User: I have an antibody Fv and its target, an adhesin from Pseudoteredinibacter isoporae, possibly just one domain of it.

Target: MKTKAILLVLATLLAGQSFATGKRNPGMICAENQFIEQLEFGYITNIQGGPDHGSAVLVHLSNGISVPLNYRFNANDRQGKAIIDALTLAFFSQRKVTLIDHYSNNCDDFDQLILPSP

Starting Fv: VH: QVKLVQSGAEVKKPGASVKVSCKASGYTLTWHYMAWVRQAPGQGLEWIGEINPKKGKTNYAQKFQGRATMTADTSTSTVYMELSSLRSEDTAVYYCARFNQPTLIFNVWGQGTTVTVSS VL: DIQMTQSPSSLSASVGDRVTITCQASQDISNKLNWYQQKPGKAPKLLIYYAEYLQSGVPSRFSGSGSGTDYTFTISSLQPEDIATYYCQQGDDYPVTFGGGTKVEIK

Here is the predicted structure of the unmutated complex.
Amino acid sequence: MKTKAILLVLATLLAGQSFATGKRNPGMICAENQFIEQLEFGYITNIQGGPDHGSAVLVHLSNGISVPLNYRFNANDRQGKAIIDALTLAFFSQRKVTLIDHYSNNCDDFDQLILPSP
Amino acid sequence: QVKLVQSGAEVKKPGASVKVSCKASGYTLTWHYMAWVRQAPGQGLEWIGEINPKKGKTNYAQKFQGRATMTADTSTSTVYMELSSLRSEDTAVYYCARFNQPTLIFNVWGQGTTVTVSS
Amino acid sequence: DIQMTQSPSSLSASVGDRVTITCQASQDISNKLNWYQQKPGKAPKLLIYYAEYLQSGVPSRFSGSGSGTDYTFTISSLQPEDIATYYCQQGDDYPVTFGGGTKVEIK
Repeated sequence: MKTKAILLVLATLLAGQSFATGKRNPGMICAENQFIEQLEFGYITNIQGGPDHGSAVLVHLSNGISVPLNYRFNANDRQGKAIIDALTLAFFSQRKVTLIDHYSNNCDDFDQLILPSP
Repeated sequence: QVKLVQSGAEVKKPGASVKVSCKASGYTLTWHYMAWVRQAPGQGLEWIGEINPKKGKTNYAQKFQGRATMTADTSTSTVYMELSSLRSEDTAVYYCARFNQPTLIFNVWGQGTTVTVSS
Repeated sequence: DIQMTQSPSSLSASVGDRVTITCQASQDISNKLNWYQQKPGKAPKLLIYYAEYLQSGVPSRFSGSGSGTDYTFTISSLQPEDIATYYCQQGDDYPVTFGGGTKVEIK
């Protein structure tokens, strides 16, 4: 399982070494193993972290939180298109998702989507 | 800029109730959970409970079950915590703090509201 | 409830000293351990989450380690602005619980 637990263990093992270059930022988990209740696209009021209001993506989750996709990786970006396709697939197939924020580690938005195995 | 601004200090008599507000700005209230944590003078931090403002679901520490009531008003981006049947032991600074489940990481805090309970 | 035993309750150290604070949980909390700094009259500020990861904007002299039930917070070289009370907090299970705090002073 390549979940946050595996990442945390690996980062812990590497953190004590003085030459551990490329120490990976694990980010902050914004949602873990939640169903998508609603996806919103386009112009979304109150999007944090950027000016990209026409290409925004907002994910509403089963535990009652909502997290927008980071505007640097949204509908008009190549990486964003891949994330949006995976979000849409997860929504219609009712697969659980995990959302992670690496940018400012505060979950004002997310930049990684994980689809855990069934 | 994300911030939480709380209501001003309160002085109450034993047996009364107090209602503290926490106004969120710089983000959408219904996108995150809100917790309440208090700190008695010279003491540590004590979790009171939490609310999901979108769904209204609450979870209280057992010590406060039946005395604490948390509500949200999404139209004003404000969460409230009411504590009833006050005693002198409830004298504390009350904080609101934003987090996301399940991580229970309190990364944004209000400035605190001092509640003094004295006869 | 998960009991969080934090030690020491207070300490005094010189500028430049290495400071170590420990936190022990009454059960395995799977690295769901956060560290906060609280200066007098201020709200707590998150420093470390998931036992070992620095929050954005936190100086690299702060670090955390540990697993299972035993966790450690370290200031590698104490600075005058680090005078504060430090708290650990478990996020593994409800109710959320905090350590008793460690007051750090400059001697």

Where does the antibody sit?

Advisor: VH covers a strand surface around the target's Leu58, Ile65 and Pro68 and reaches the acidic Glu37 and Asp108. VL lies against the stretch from Pro26 to Ile29, and both chains meet the loop holding Asn105 and Asn106. Numbering is sequential along each chain, and residues without a VH or VL label are the target's. All structures and outcomes here are computed, with no experiment behind them.

User: What does VH Pro102Leu + VL Tyr50Asp do? The proline rests on Glu32 and the tyrosine on Ile29.

Advisor: The modelled interaction gets weaker, and the mutant has no reliable placement. Aspartate is probably a poor partner for the nonpolar Ile29, though losing proline's stiffness in CDR-H3 could also matter.

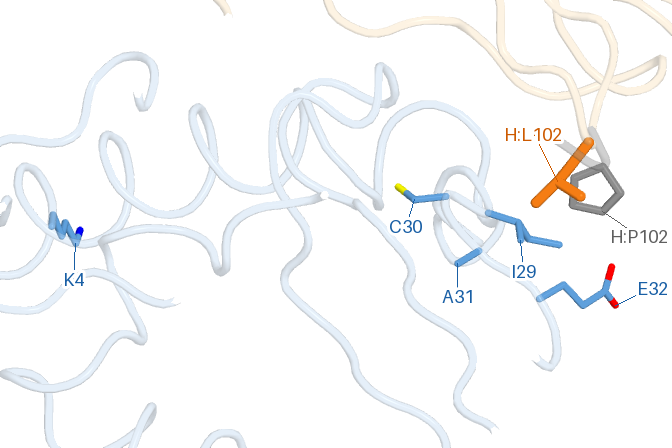
VH Pro102Leu near Ile29 and Glu32, with the old side chain gray, the new one orange and target residues blue. Throughout, dashed lines are the polar contacts of just the one model drawn; a bond that most other predictions lack is treated as absent in the text.

User: And VL Tyr49Ser + VL Tyr53Arg? VL Tyr49 lies against Gly27 and Met28, hydrogen-bonding to Asn105 and the Gly27 backbone, while VL Tyr53 touches Pro26.

Advisor: This pair greatly weakens the predicted interaction, leaving the binding geometry uncertain. Serine keeps a hydroxyl but is likely too short to reach the same partners, and arginine gives up a ring that suits proline.

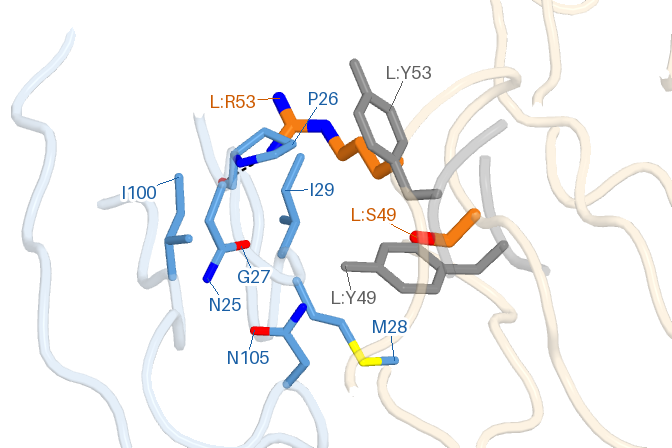
VL Tyr49Ser and VL Tyr53Arg beside Pro26, Gly27, Met28 and Asn105.

User: How about VH Gly26Asp + VL Tyr49Glu? The glycine's backbone hydrogen-bonds to Gln48, and that same tyrosine spans Gly27, Met28 and Asn105.

Advisor: The modelled interaction is much weaker, with no dependable pose. Glutamate can accept hydrogen bonds, but it presumably cannot replace a hydroxyl that donates one to a backbone carbonyl. The glycine's flexibility may be missed too.

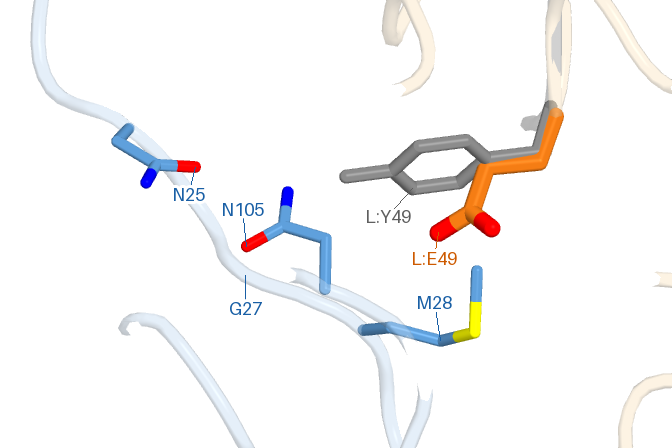
VL Tyr49Glu near Gly27, Met28 and Asn105, with the mutant laid onto the earlier design's pose.

User: What happens with VH Thr30Tyr + VH Asn100Tyr? The threonine only grazes Gly64, and the asparagine sits against Ile65.

Advisor: Predicted binding falls sharply, and the Fv finds no convincing position. Two large rings replace small polar side chains, so crowding is plausible at either place.

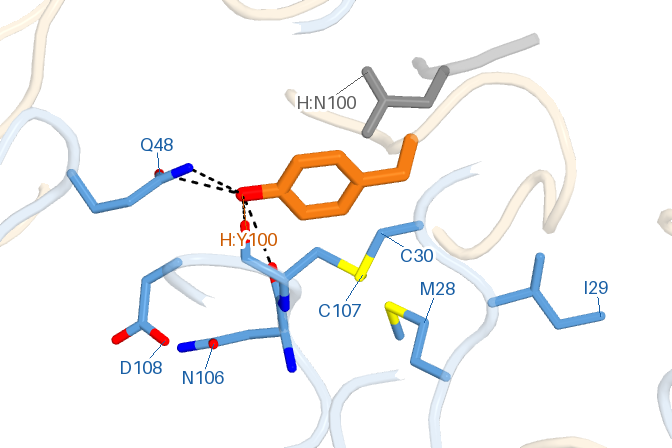
VH Asn100Tyr among Met28, Ile29, Asn106 and Cys107.

User: Take VH Trp31Phe + VH Lys55Ser. The tryptophan contacts Ile47, Leu58, Ser66 and Pro68 and makes a backbone-to-backbone hydrogen bond with Ser66. The lysine forms a salt bridge with Glu37, bonds to the Ser62 backbone and lies on Gly64.

Advisor: The computed interaction becomes far weaker, and the arrangement is unresolved. Phenylalanine offers a smaller ring to a broad nonpolar patch, and serine cannot form the salt bridge. Either loss could account for it.

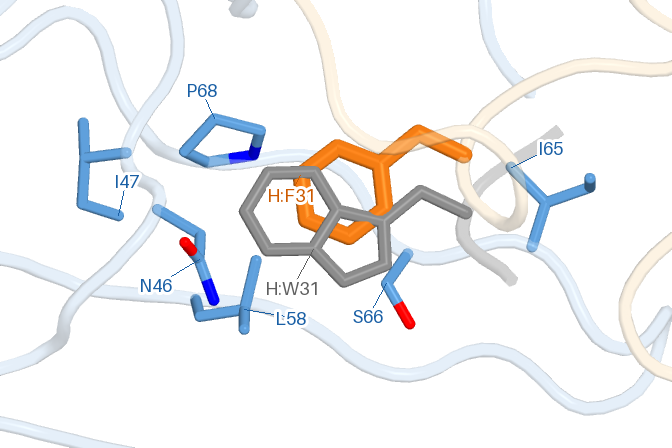
VH Trp31Phe with Ile47, Leu58, Ser66 and Pro68.

User: What about VH Tyr33Arg + VL Tyr50Met? VH Tyr33 hydrogen-bonds to the Asn63 backbone and leans on Ile65; VL Tyr50 covers Ile29.

Advisor: Together they make the modelled interaction much weaker, with no trustworthy complex to inspect. Both swap a flat ring beside an isoleucine for a flexible chain, which may pack less well.

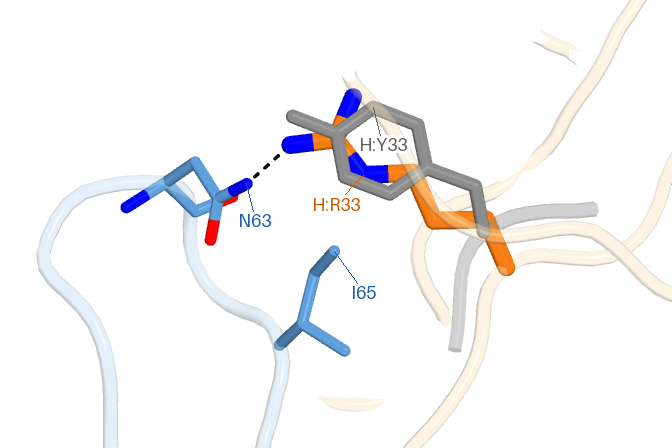
VH Tyr33Arg beside Asn63 and Ile65.

User: And VH Trp31Thr + VH Pro102Glu? These are the tryptophan on the Leu58 patch and the proline against Glu32.

Advisor: The predicted interaction weakens, and the docking is uncertain. Threonine probably leaves much of the patch bare, while the new glutamate could be repelled by Glu32.

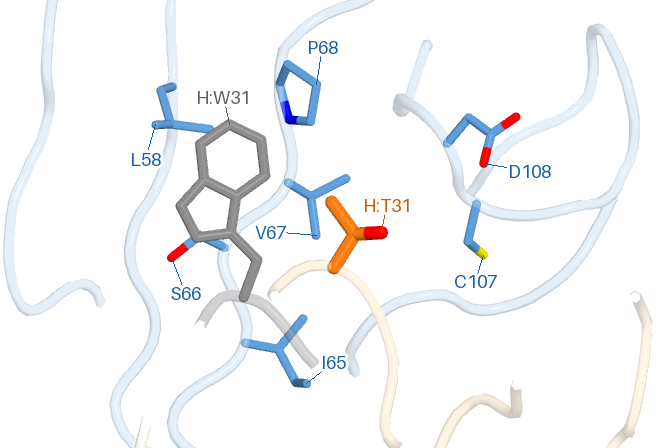
VH Trp31Thr near Leu58, Ser66 and Pro68.

User: How does VH Tyr33Lys + VH Arg98Pro fare? The tyrosine meets Asn63 and Ile65. The arginine makes a salt bridge with Asp108 and a hydrogen bond to the Asn106 backbone.

Advisor: It gives a far weaker modelled interaction and no settled pose. Proline can make neither of the arginine's bonds and may distort the base of CDR-H3. Lysine also removes the ring next to Ile65.

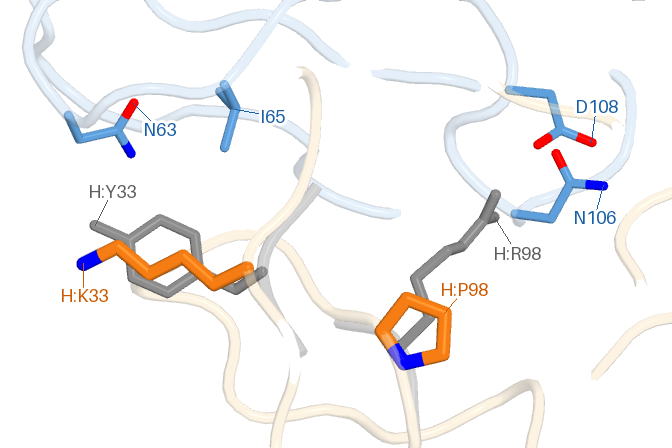
VH Tyr33Lys and VH Arg98Pro with Asn63, Ile65, Asn106 and Asp108, the mutant laid onto the earlier design's pose.

User: What of VH His32Leu + VL Glu52Asp? The histidine touches Cys107, and the glutamate has no consistent partner on the target.

Advisor: The interaction is predicted to be much weaker, and the Fv's placement is unclear. Those sparse contacts don't explain so large a drop, though the histidine might help shape CDR-H1.

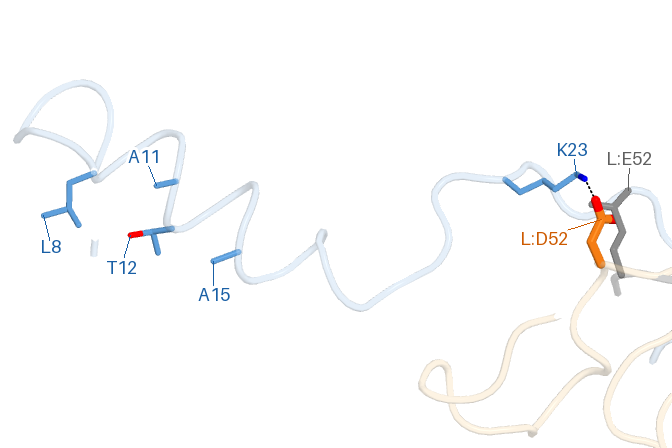
VL Glu52Asp with Leu8, Ala11, Thr12 and Lys23.

User: Consider VH Tyr33Trp + VL Tyr53Leu. The first tyrosine contacts Ile65 and the Asn63 backbone, and the second rests on Pro26.

Advisor: The modelled interaction gets stronger, and this mutant becomes the working design. VH Trp33 keeps the hydrogen bond to Asn63, though the Ile65 contact drops out, and VL Leu53 still sits on Pro26. Tryptophan may be accepted where arginine and lysine fared poorly because it combines a donor with a rigid ring. The contacts don't show where the gain comes from.

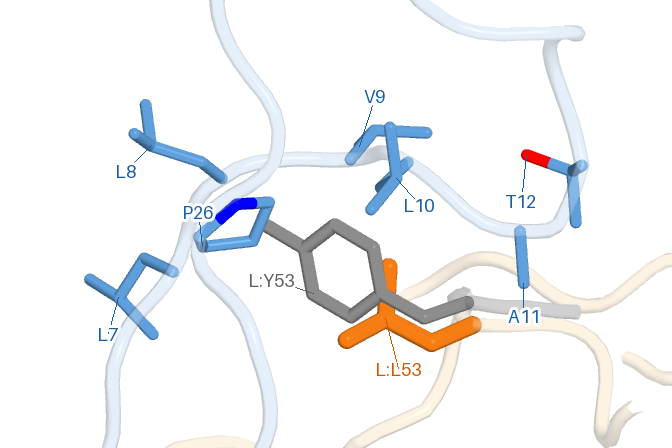
VL Tyr53Leu with Pro26 and the stretch from Leu7 to Thr12.

User: On that background, what does VH Lys55Gly + VL Leu54His do? The lysine engages Glu37, Ser62 and Gly64, while the leucine makes no regular target contact.

Advisor: Computed binding is far weaker than for the working design, with no credible pose. Both mutants lacking this lysine lose heavily, which suggests its salt bridge matters, although each carries a second change.

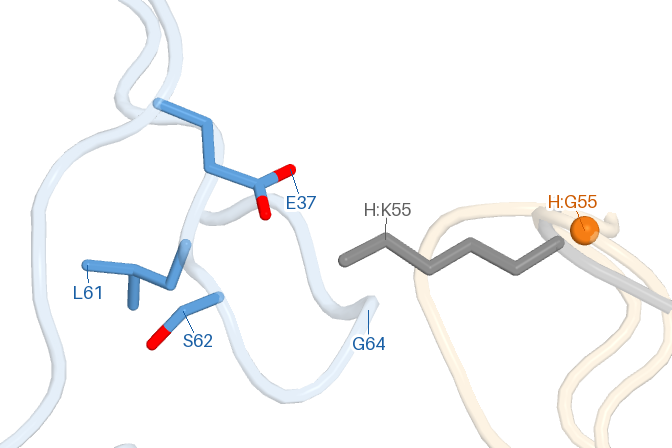
VH Lys55Gly near Glu37, Ser62 and Gly64, with the mutant laid onto the earlier design's pose.

User: And VH Lys54Gln + VH Arg98Asn? In the working design, the lysine hydrogen-bonds to His60 and the arginine pairs with Asp108.

Advisor: The modelled interaction weakens greatly, and the orientation is in doubt. Both amides are shorter than the side chains they replace, and neutral. Like proline, asparagine cannot offer Asp108 a counter-charge, which may be the main cost.

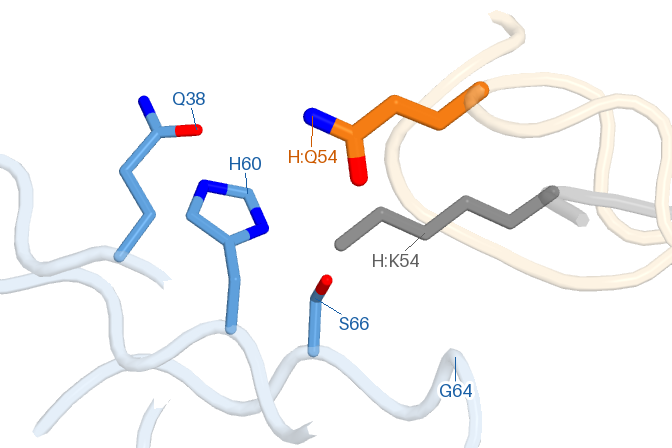
VH Lys54Gln beside Gln38, His60, Gly64 and Ser66.

User: What about VH Asn107Leu + VL Tyr50Trp? At this point the asparagine just brushes Asn106, and the tyrosine hardly reaches Ile29.

Advisor: The modelled interaction gets much stronger, so both changes join the working design. VH Leu107 settles against Met28 and Asn106, and VL Trp50 lies on Ile29. Elsewhere, VH Trp33 and VH Pro102 gain contact with Ile65, and VH Asn100 hydrogen-bonds to the Ile29 backbone. Extra nonpolar surface probably fills loose spots and seats the whole Fv better, but the two contributions can't be separated.

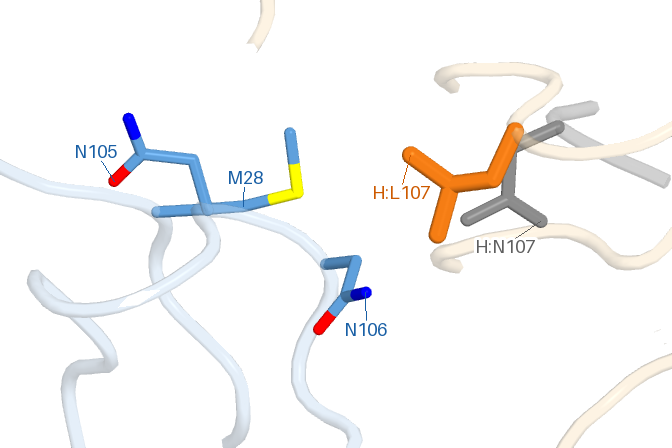
VH Asn107Leu with Met28, Asn105 and Asn106.

User: How does VL Leu53Tyr + VL Gln55Met compare? The leucine is on Pro26, and the glutamine hydrogen-bonds to the Asn105 backbone.

Advisor: A stronger predicted interaction makes this the working design. The restored VL Tyr53 rests on Pro26, while VL Met55 only skims Asn105. VH Leu107 also loses its Met28 contact, and VL Ser56 its hydrogen bond to the Ser104 backbone. A ring may suit Pro26 better than leucine does, but these contacts don't account for the improvement.

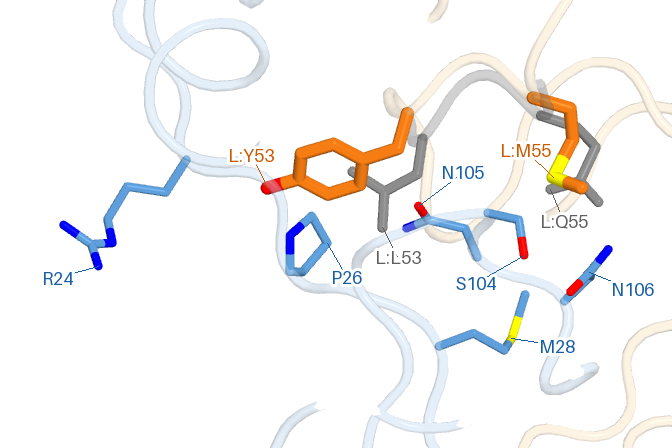
VL Leu53Tyr and VL Gln55Met near Pro26, Met28, Ser104 and Asn105.

User: And VH Asn100Phe + VL Tyr49Trp? The asparagine touches Met28 and bonds to the Ile29 backbone. The tyrosine contacts Pro26, Gly27, Met28 and Asn105, with hydrogen bonds to Asn105 and the Gly27 backbone.

Advisor: The modelled interaction ends up much weaker. VH Phe100 contacts Met28, Asn106 and Cys107, and VL Trp49 keeps the tyrosine's neighbours, but the hydrogen bonds at both positions disappear. Added bulk apparently cannot compensate for leaving those polar groups unpaired.

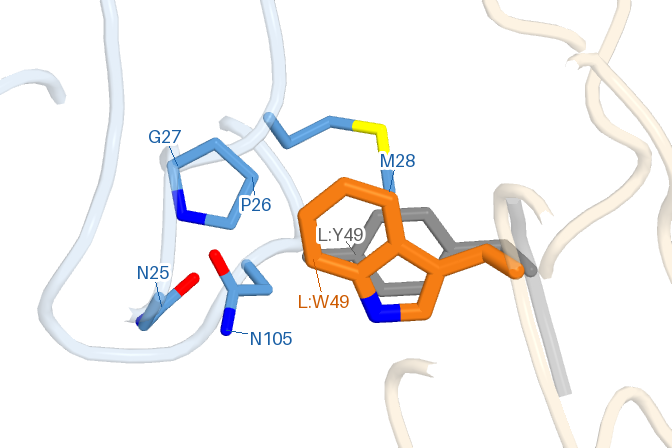
VL Tyr49Trp beside Pro26, Gly27, Met28 and Asn105.

User: Which design is best overall?

Advisor: The one carrying VH Tyr33Trp + VH Asn107Leu + VL Tyr50Trp + VL Gln55Met, with VL position 53 back to tyrosine. Its predicted interaction is much stronger than the starting Fv's, and its interface is modelled with confidence.

Sequence: VH: QVKLVQSGAEVKKPGASVKVSCKASGYTLTWHWMAWVRQAPGQGLEWIGEINPKKGKTNYAQKFQGRATMTADTSTSTVYMELSSLRSEDTAVYYCARFNQPTLIFLVWGQGTTVTVSS VL: DIQMTQSPSSLSASVGDRVTITCQASQDISNKLNWYQQKPGKAPKLLIYWAEYLMSGVPSRFSGSGSGTDYTFTISSLQPEDIATYYCQQGDDYPVTFGGGTKVEIK

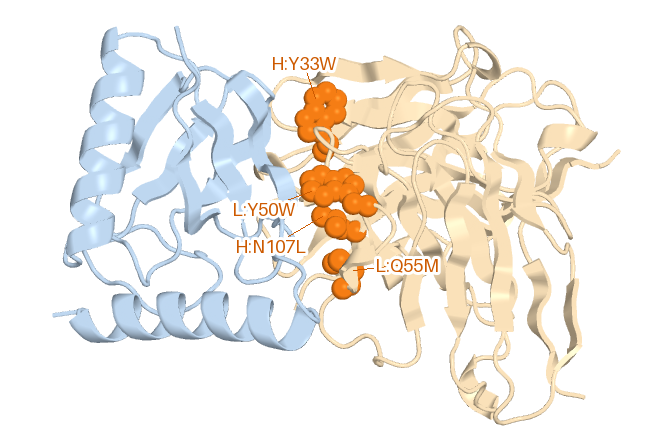
The whole final complex, with the target pale blue, the binder pale orange and side chains that differ from the start as orange spheres.

User: So what does this target want from a binder?

Advisor: The predictions favor large rings on its exposed nonpolar surfaces: VH Trp31 over Ile47, Leu58 and Pro68, VH Trp33 on Ile65, VL Trp50 on Pro26 and Ile29, and VL Tyr53 on Pro26, where leucine is also tolerated. VH Pro102, VH Ile105 and VH Leu107 add packing against Ile65, Met28 and Asn106 respectively.

They also favor complementary charges, with VH Lys55 at Glu37, VH Arg98 at Asp108 and, in the final model, VL Glu52 at Lys23. Well-placed hydrogen bonds complete the interface: VL Tyr49 to Gly27 and Asn105, VH Asn100 to Ile29, VH Trp33 to Asn63, VH Asn52 to Gly64 and VH Lys54 to His60.

Every change comes paired with another, so single-position lessons remain inferences. Still, the predictions argue against shrinking VH Trp31, removing the charge at VH Lys55 or VH Arg98, putting charged side chains in place of the interface tyrosines, replacing VL Tyr49 even with another aromatic, or putting a bulky ring at VH Asn100.